Recognition of a Glaciecola HIT family protein by a helical minibinder

The target was a protein from Glaciecola belonging to the HIT (histidine triad) family.

Target sequence: MTFELDKRLQSDSFWVCKLSLSQVRLINDRQFIWCVLIPEINNVTEIIALNEAQQTELWKESGMLSRALKSGFSPDKLNVAAIGNIVSQLHVHHICRFKIDIAWPSPVWGRQPMIGYQQNKQVALSEKICELLKQQQVI

Starting minibinder: MEEMAREFLELMDKGDFEGLLEAVRRYVEGTDDEEVYALARAAFENFQKYAKTPEEKEKMARNLALLIYEVRGDRDLR

Predicted complex (target, then binder):
């Protein structure tokens, strides 16, 4: 059975990489460095719908993404959240937060409209994040 | 990006918002003056409010430069 990414997630984001369980995508809002981790399992809307091995793998992958973002961008904080009130397919946000970012100290949701990336910038950033993730896997 | 961060630090530390706005505009190619203004205003106000130590001031200036470099600038910055 082929994994089907939610159409809103697909239209609002760009491909970064595939990990063992999840794909990583970059949200199309250049106001932030904002990734989502999406377990490639159909019909999963909550973390507890994953079995124990899958939950363990998800948290390992979240750790890898978090370390990649910290090493690459030195944010003041990472915001990590699973919300899903509009898009119910399980996706775990990982957002670099900077004290100078436009929403600080508030969460990024519900404050301002998204501002999309230019193609060359999103390609470069997505490739950088994917490379940083690969560095977390190769030790 | 070090030169960009040093310029932002100087301008924000001396309280020069108009200078900061002009500097950000130079590094961010765009037709949307509102986006440039919003970025500069947020960075300037948060710097004044939250940056207490020299180390914090330097980090905030570097972070502004990083956001411009990684996600917004049109120039081939490295």
């Amino acid at each position: 059975m082929t994994f089907e990414l939610d159409k809103r997630l697909q239209s609002d984001s760009f491909w970064v990489c595939k990990l063992s369980l999840s794909q990583v995508r970059l949200i199309n809002d250049r106001q932030f460095i904002w990734c989502v981790l999406i377990p490639e399992i159909n019909n999963v809307t909550e973390i507890i719908a994953l079995n124990e091995a899958q939950q363990t793998e998800l948290w390992k992958e979240s750790g890898m993404l978090s370390r990649a973002l910290k090493s690459g961008f030195s944010p003041d904080k990472l915001n990590v959240a699973a919300i899903g009130n509009i898009v119910s397919q399980l996706h775990v946000h990982h957002i670099c937060r900077f004290k100078i970012d436009i929403a600080w100290p508030s969460p990024v949701w519900g404050r301002q409209p998204m501002i999309g990336y230019q193609q060359n910038k999103q390609v470069a950033l997505s490739e950088k994040i994917c490379e940083l993730l690969k560095q977390q896997q190769v030790i | 990006m070090e030169e960009m961060a040093r310029e932002f630090l100087e301008l924000m530390d001396k309280g020069d918002f108009e200078g900061l706005l002009e500097a950000v505009r130079r590094y961010v190619e765009g037709t949307d003056d509102e986006e440039v203004y919003a970025l500069a205003r947020a960075a300037f106000e948060n710097f004044q409010k939250y940056a207490k130590t020299p180390e914090e001031k330097e980090k905030m200036a570097r972070n502004l430069a990083l956001l411009i470099y990684e996600v917004r600038g049109d120039r081939d910055l490295r």

The site combined hydrophobic target residues, including I33, F73, F98, I100, I102 and W104, with charged ones such as R30, D76 and K128. The binder met it mainly through its third and fourth helices. All structures and outcomes described here are computed predictions, and none has been checked by experiment. Each mutant was compared with its parent, the best design up to that point.

Against the target, the N46Q mutant was predicted to perform far worse than the parent. In the binder's third helix, N46 had hydrogen-bonded to the backbone of target K99. Glutamine, longer by a methylene, lost that bond and lay against target K99 and I100. The shorter amide probably had the reach this backbone required, and a new hydrogen bond from binder D74 to target Q118 did not compensate.

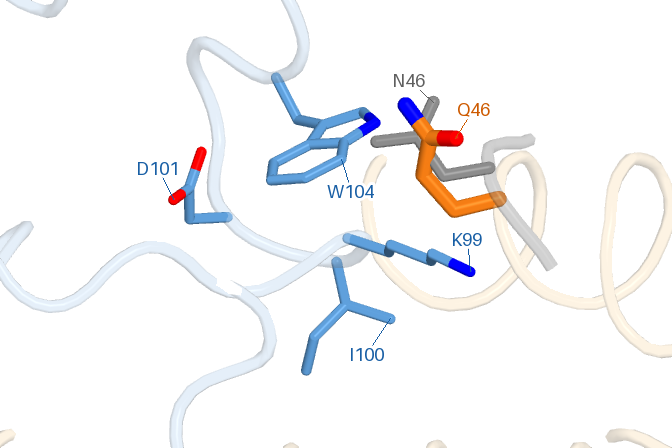
N46Q beside target K99, I100, D101 and W104, with the old side chain gray, the new one orange and target residues blue. In every panel, a dashed line is a polar contact in that particular model; the text counts only contacts that most of the models share.

For predicted binding, L64F was detrimental. Leucine in the fourth helix had only grazed target I100, whereas phenylalanine packed against it. Polar contacts formed elsewhere, but binder E70 stopped packing on target K128. The bulky ring may have disturbed the seating of the helix, although the contacts gave no clear explanation.

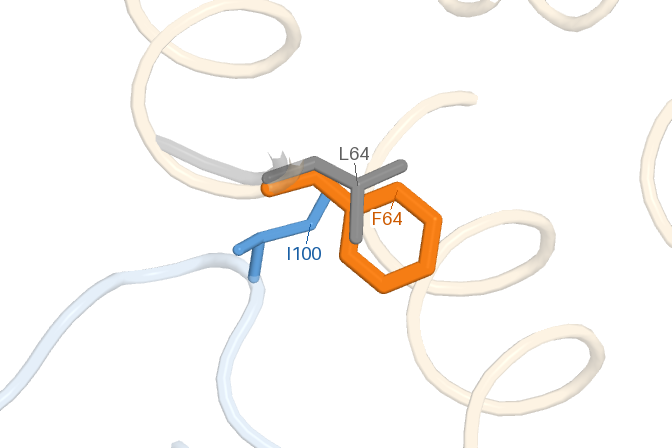
L64F beside target I100.

G73W was likely neutral for binding relative to the parent. The glycine, in the loop after the fourth helix, had made a backbone hydrogen bond to target K121. Tryptophan lost it and merely brushed target Q118 and K121, suggesting that the bond was dispensable and that the ring found little to cover.

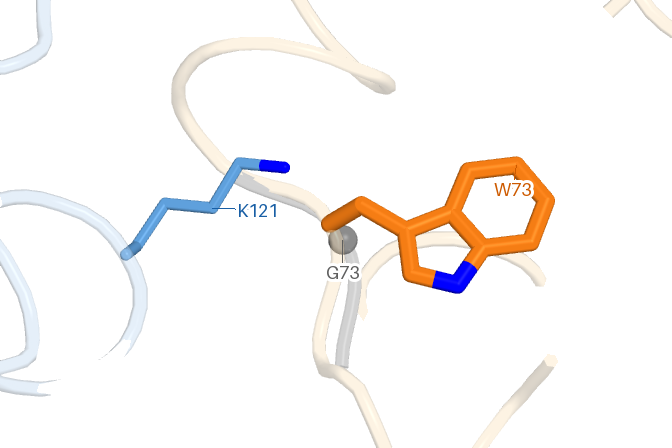
G73W beside target K121.

The A43K mutant performed far worse than the parent in the predictions. The methyl group of A43, in the third helix, had rested on target I100, and with lysine no reliable complex could be modelled. A long, charged side chain presumably could not fit this close hydrophobic contact.

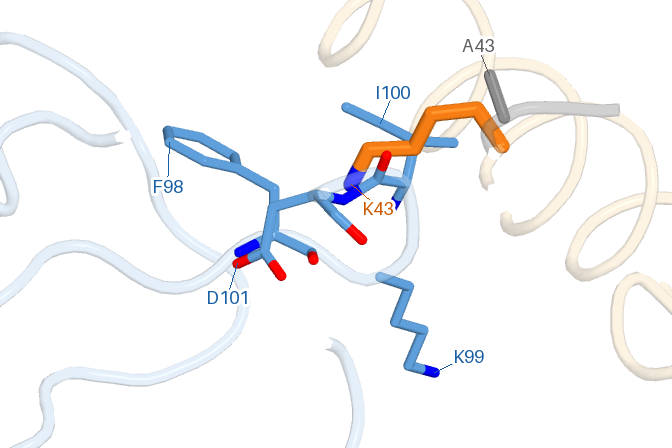
A43K laid onto the parent's pose, with target F98, K99, I100 and D101.

E70D was detrimental to modelled binding. The fourth-helix glutamate had packed against target F73 and K128 and formed a salt bridge with K128. Aspartate kept the bridge but lost the packing, which suggested that the side chain's length and nonpolar surface mattered beyond its charge.

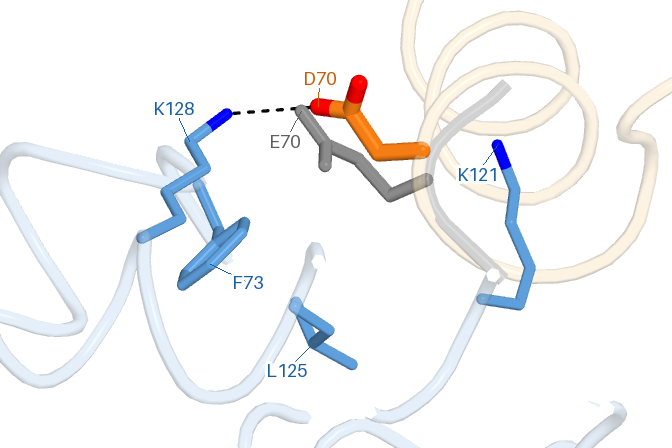
E70D among target F73, K121, L125 and K128.

Relative to the parent, N46Q+D74L was likely to be strongly detrimental to binding. Q46 again lost the hydrogen bond to the target K99 backbone, though it reached the backbone of target W104, and binder R72 gained contact with target Q31. Binder loop position 74 scarcely touched target K121 as either aspartate or leucine. Since N46Q alone had fared similarly, it was the probable cause.

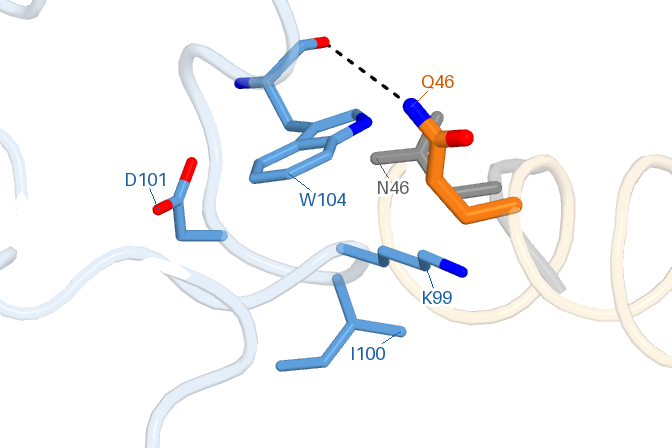
N46Q in the double mutant, with target K99, I100, D101 and W104.

The A42L mutant was computed to perform far worse than the parent. A42 had packed on target I102, and leucine left the binder without a dependable pose. Like its neighbor A43, this alanine seemed to mark a place where the third helix lay too close to the target for a larger residue, even a hydrophobic one.

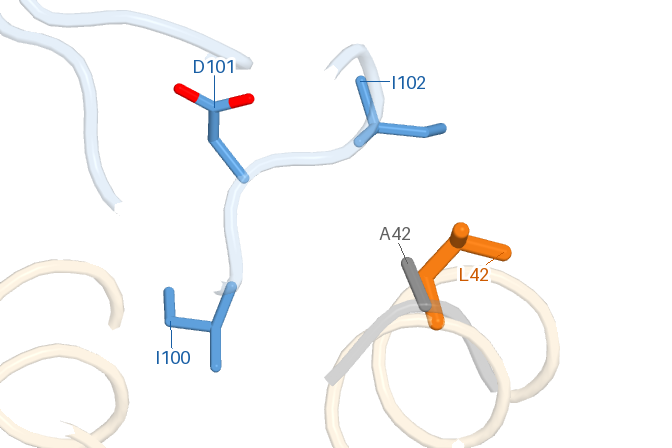
A42L beside target I100, D101 and I102.

For predicted binding, N63M was strongly detrimental. In the fourth helix, N63 had hydrogen-bonded to target D76 while packing on target F98 and I100. Methionine retained only the F98 contact. Binder K59 traded its hydrogen bond to target S74 for a salt bridge with D76, and binder E70 lost its packing on target K128. A compact polar residue apparently suited this space better than a long, flexible one.

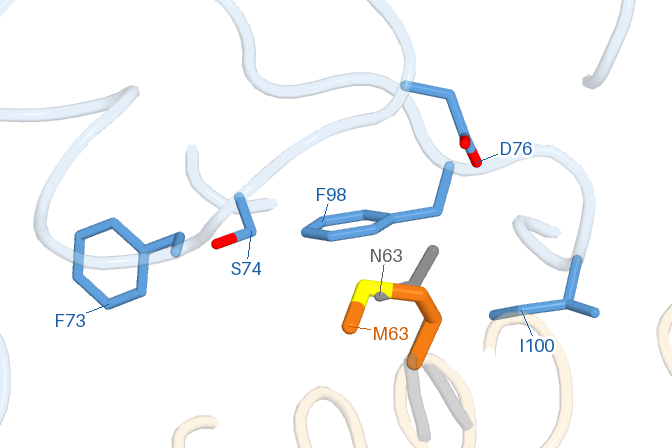
N63M among target F73, S74, D76, F98 and I100.

L67Y+V71N was likely detrimental to binding relative to the parent. On the fourth helix, L67 had packed on target I33, F98 and I100, and V71 on target I33 and Y117. The pose shifted, leaving the more polar replacements only glancing contacts near target R30, and binder L66 and E70 lost their hold on target F73 and K128, respectively. Lost hydrophobic packing was a plausible cause, but it could not be assigned to either mutation alone.

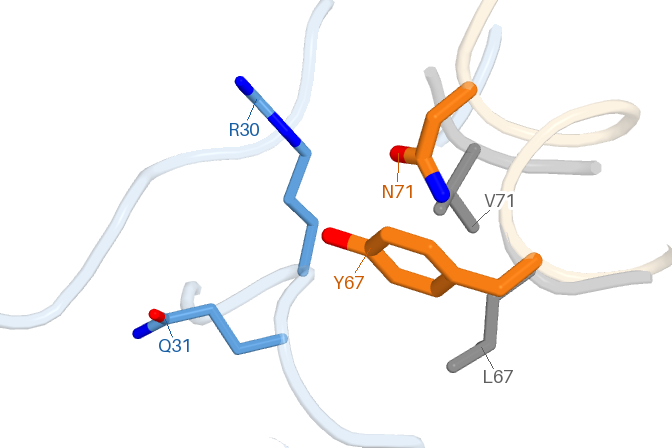
L67Y+V71N near target R30 and Q31, with the parent laid onto the new pose.

Against the target, the K59E mutant was expected to perform worse than the parent. The fourth-helix lysine had donated a hydrogen bond to the backbone of target S74. Glutamate could not do so, and it placed a negative charge near target D76. The lost bond and the repulsion probably outweighed new packing of binder L64 on target I100.

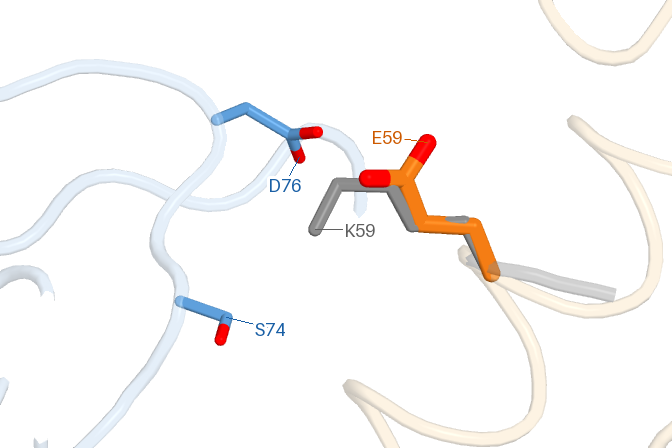
K59E beside target S74 and D76.

E70L was beneficial for predicted binding, and this mutant became the parent. Leucine gave up the glutamate's contacts with target F73 and K128, salt bridge included, and packed on target I33. Binder L67 gained contact with target D101, while binder V71 left target Y117. Together with E70D, the result suggested that nonpolar packing was worth more here than an ion pair.

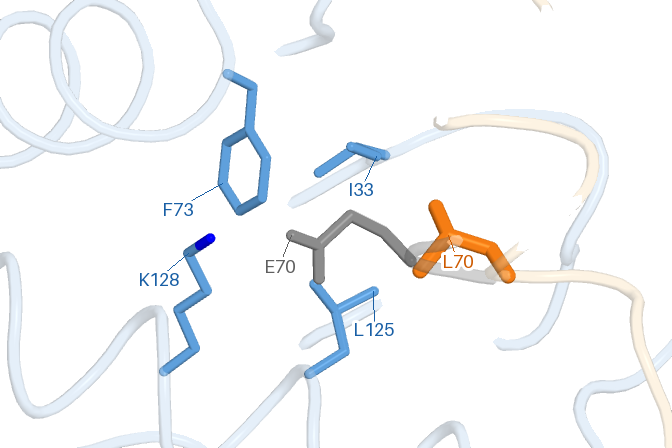
E70L among target I33, F73, L125 and K128.

L39T was likely neutral for binding relative to the new parent. The third-helix leucine had been in marginal contact with target I102, and threonine made no persistent contact with the target. Little appeared to depend on this peripheral side chain, and leucine was retained.

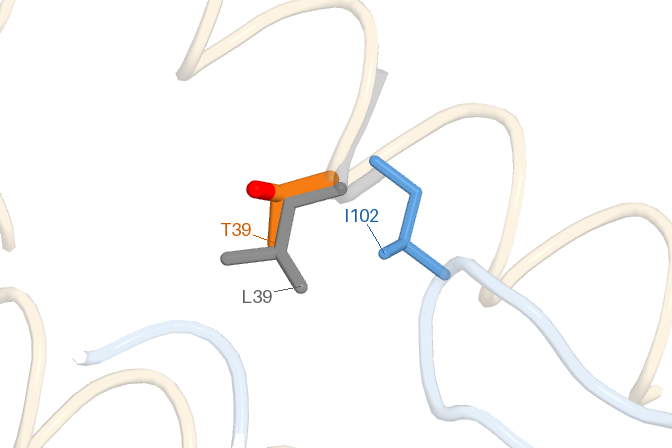
L39T near target I102.

The A38N mutant was predicted to perform better than the parent and replaced it. Alanine and asparagine alike only skimmed target I102 from the third helix, so the local contacts did not explain the gain. A backbone hydrogen bond appeared between binder R72 and target K121, far from the mutation, and any connection was uncertain.

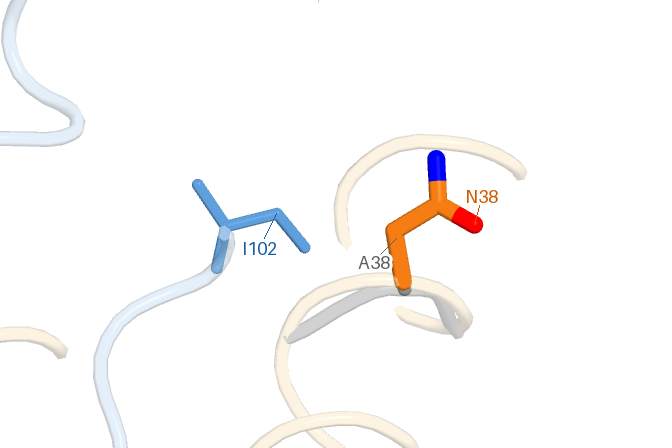
A38N near target I102.

For modelled binding, G73E was neutral and was not carried forward. The loop glycine now lay loosely by target Q118 and K121, and glutamate packed on Q118. Binder V71 gained a backbone hydrogen bond to target Q118 as binder R72 lost its own to target K121. These changes may have offset each other.

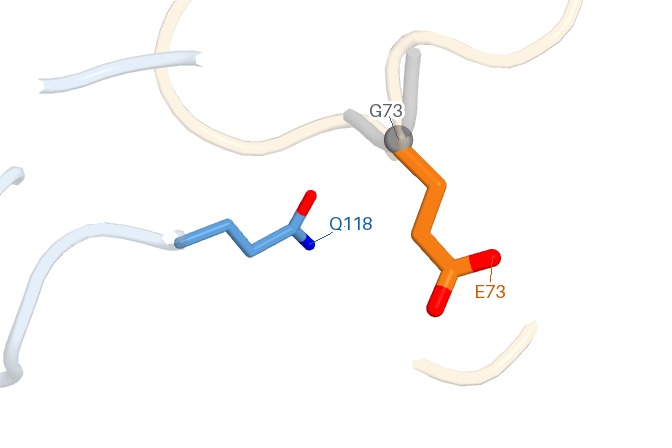
G73E beside target Q118.

N63D+V71I was likely beneficial for binding relative to the parent, and both mutations were kept. In that parent, N63 no longer hydrogen-bonded to target D76. Aspartate, similar in shape, preserved the packing on target F98 and I100, despite bringing a like charge near D76. Isoleucine packed on target R30, as valine by then did. Binder L70 and L77 gained contact with target L125, and binder K59 with target S74, while some packing by binder L64 and L67 and a backbone bond from binder Y69 were lost. The redistributed packing may have helped, but neither mutation could be credited separately.

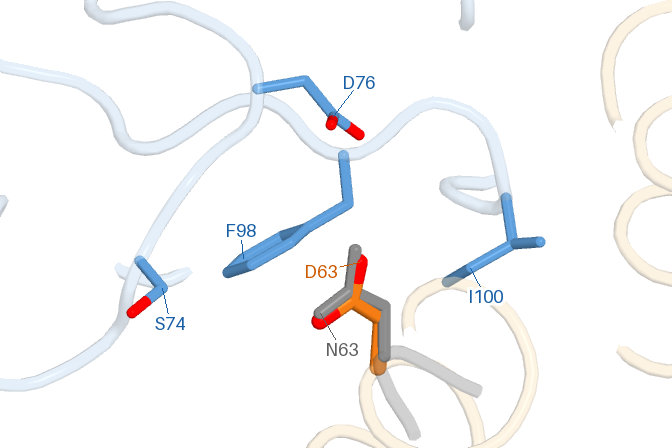
N63D in the double mutant, with target S74, D76, F98 and I100.

The N38V+I71E mutant was computed to perform far worse than the parent. Valine packed on target I102, which asparagine had only skimmed, and glutamate added a salt bridge to the packing on target R30. However, binder D63 and L67 both lost contact with target I100. The new contacts may have drawn the binder away from that central residue, though the roles of the two mutations were not separable.

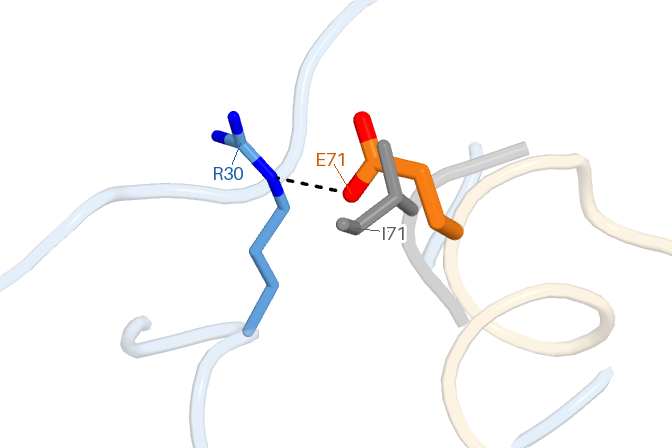
I71E in the double mutant, beside target R30.

The best design overall carried A38N+N63D+E70L+V71I and was predicted to bind far better than the starting minibinder, with a confidently modelled interface.

Final sequence: MEEMAREFLELMDKGDFEGLLEAVRRYVEGTDDEEVYNLARAAFENFQKYAKTPEEKEKMARDLALLIYLIRGDRDLR

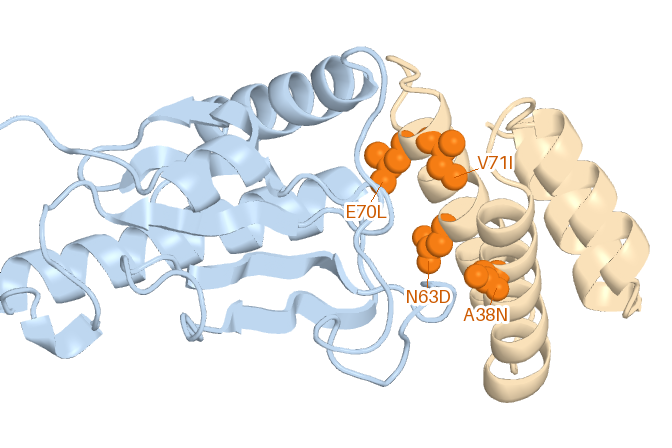
The final complex, with the target pale blue, the binder pale orange and side chains that differ from the start as orange spheres.

The predictions favored a close fit around target F98, I100 and I102. On the binder, this meant alanines at 42 and 43, asparagine at 46 to reach the target K99 backbone, and a compact polar residue at 63, with M60, L66 and L67 supplying hydrophobic cover. Farther along the fourth helix, they favored leucine at 70 against target I33 and L125, and an aliphatic residue at 71, although that position was never changed alone. Lysine at 59 suited target S74 and D76. Binder E35 and R75 paired with target R30 and E127, and binder Y50 and L77 packed on target W104 and L125, respectively, but these positions were not varied. Asparagine at 38 was preferred to alanine for unclear reasons, while positions 39 and 73 tolerated the substitutions tried.

The models disfavored larger side chains at binder positions 42, 43, 46, 63 and 64, and acidic ones at 59 and 70. An added salt bridge or hydrophobic contact was no assurance of better predicted binding when the existing fit was disturbed.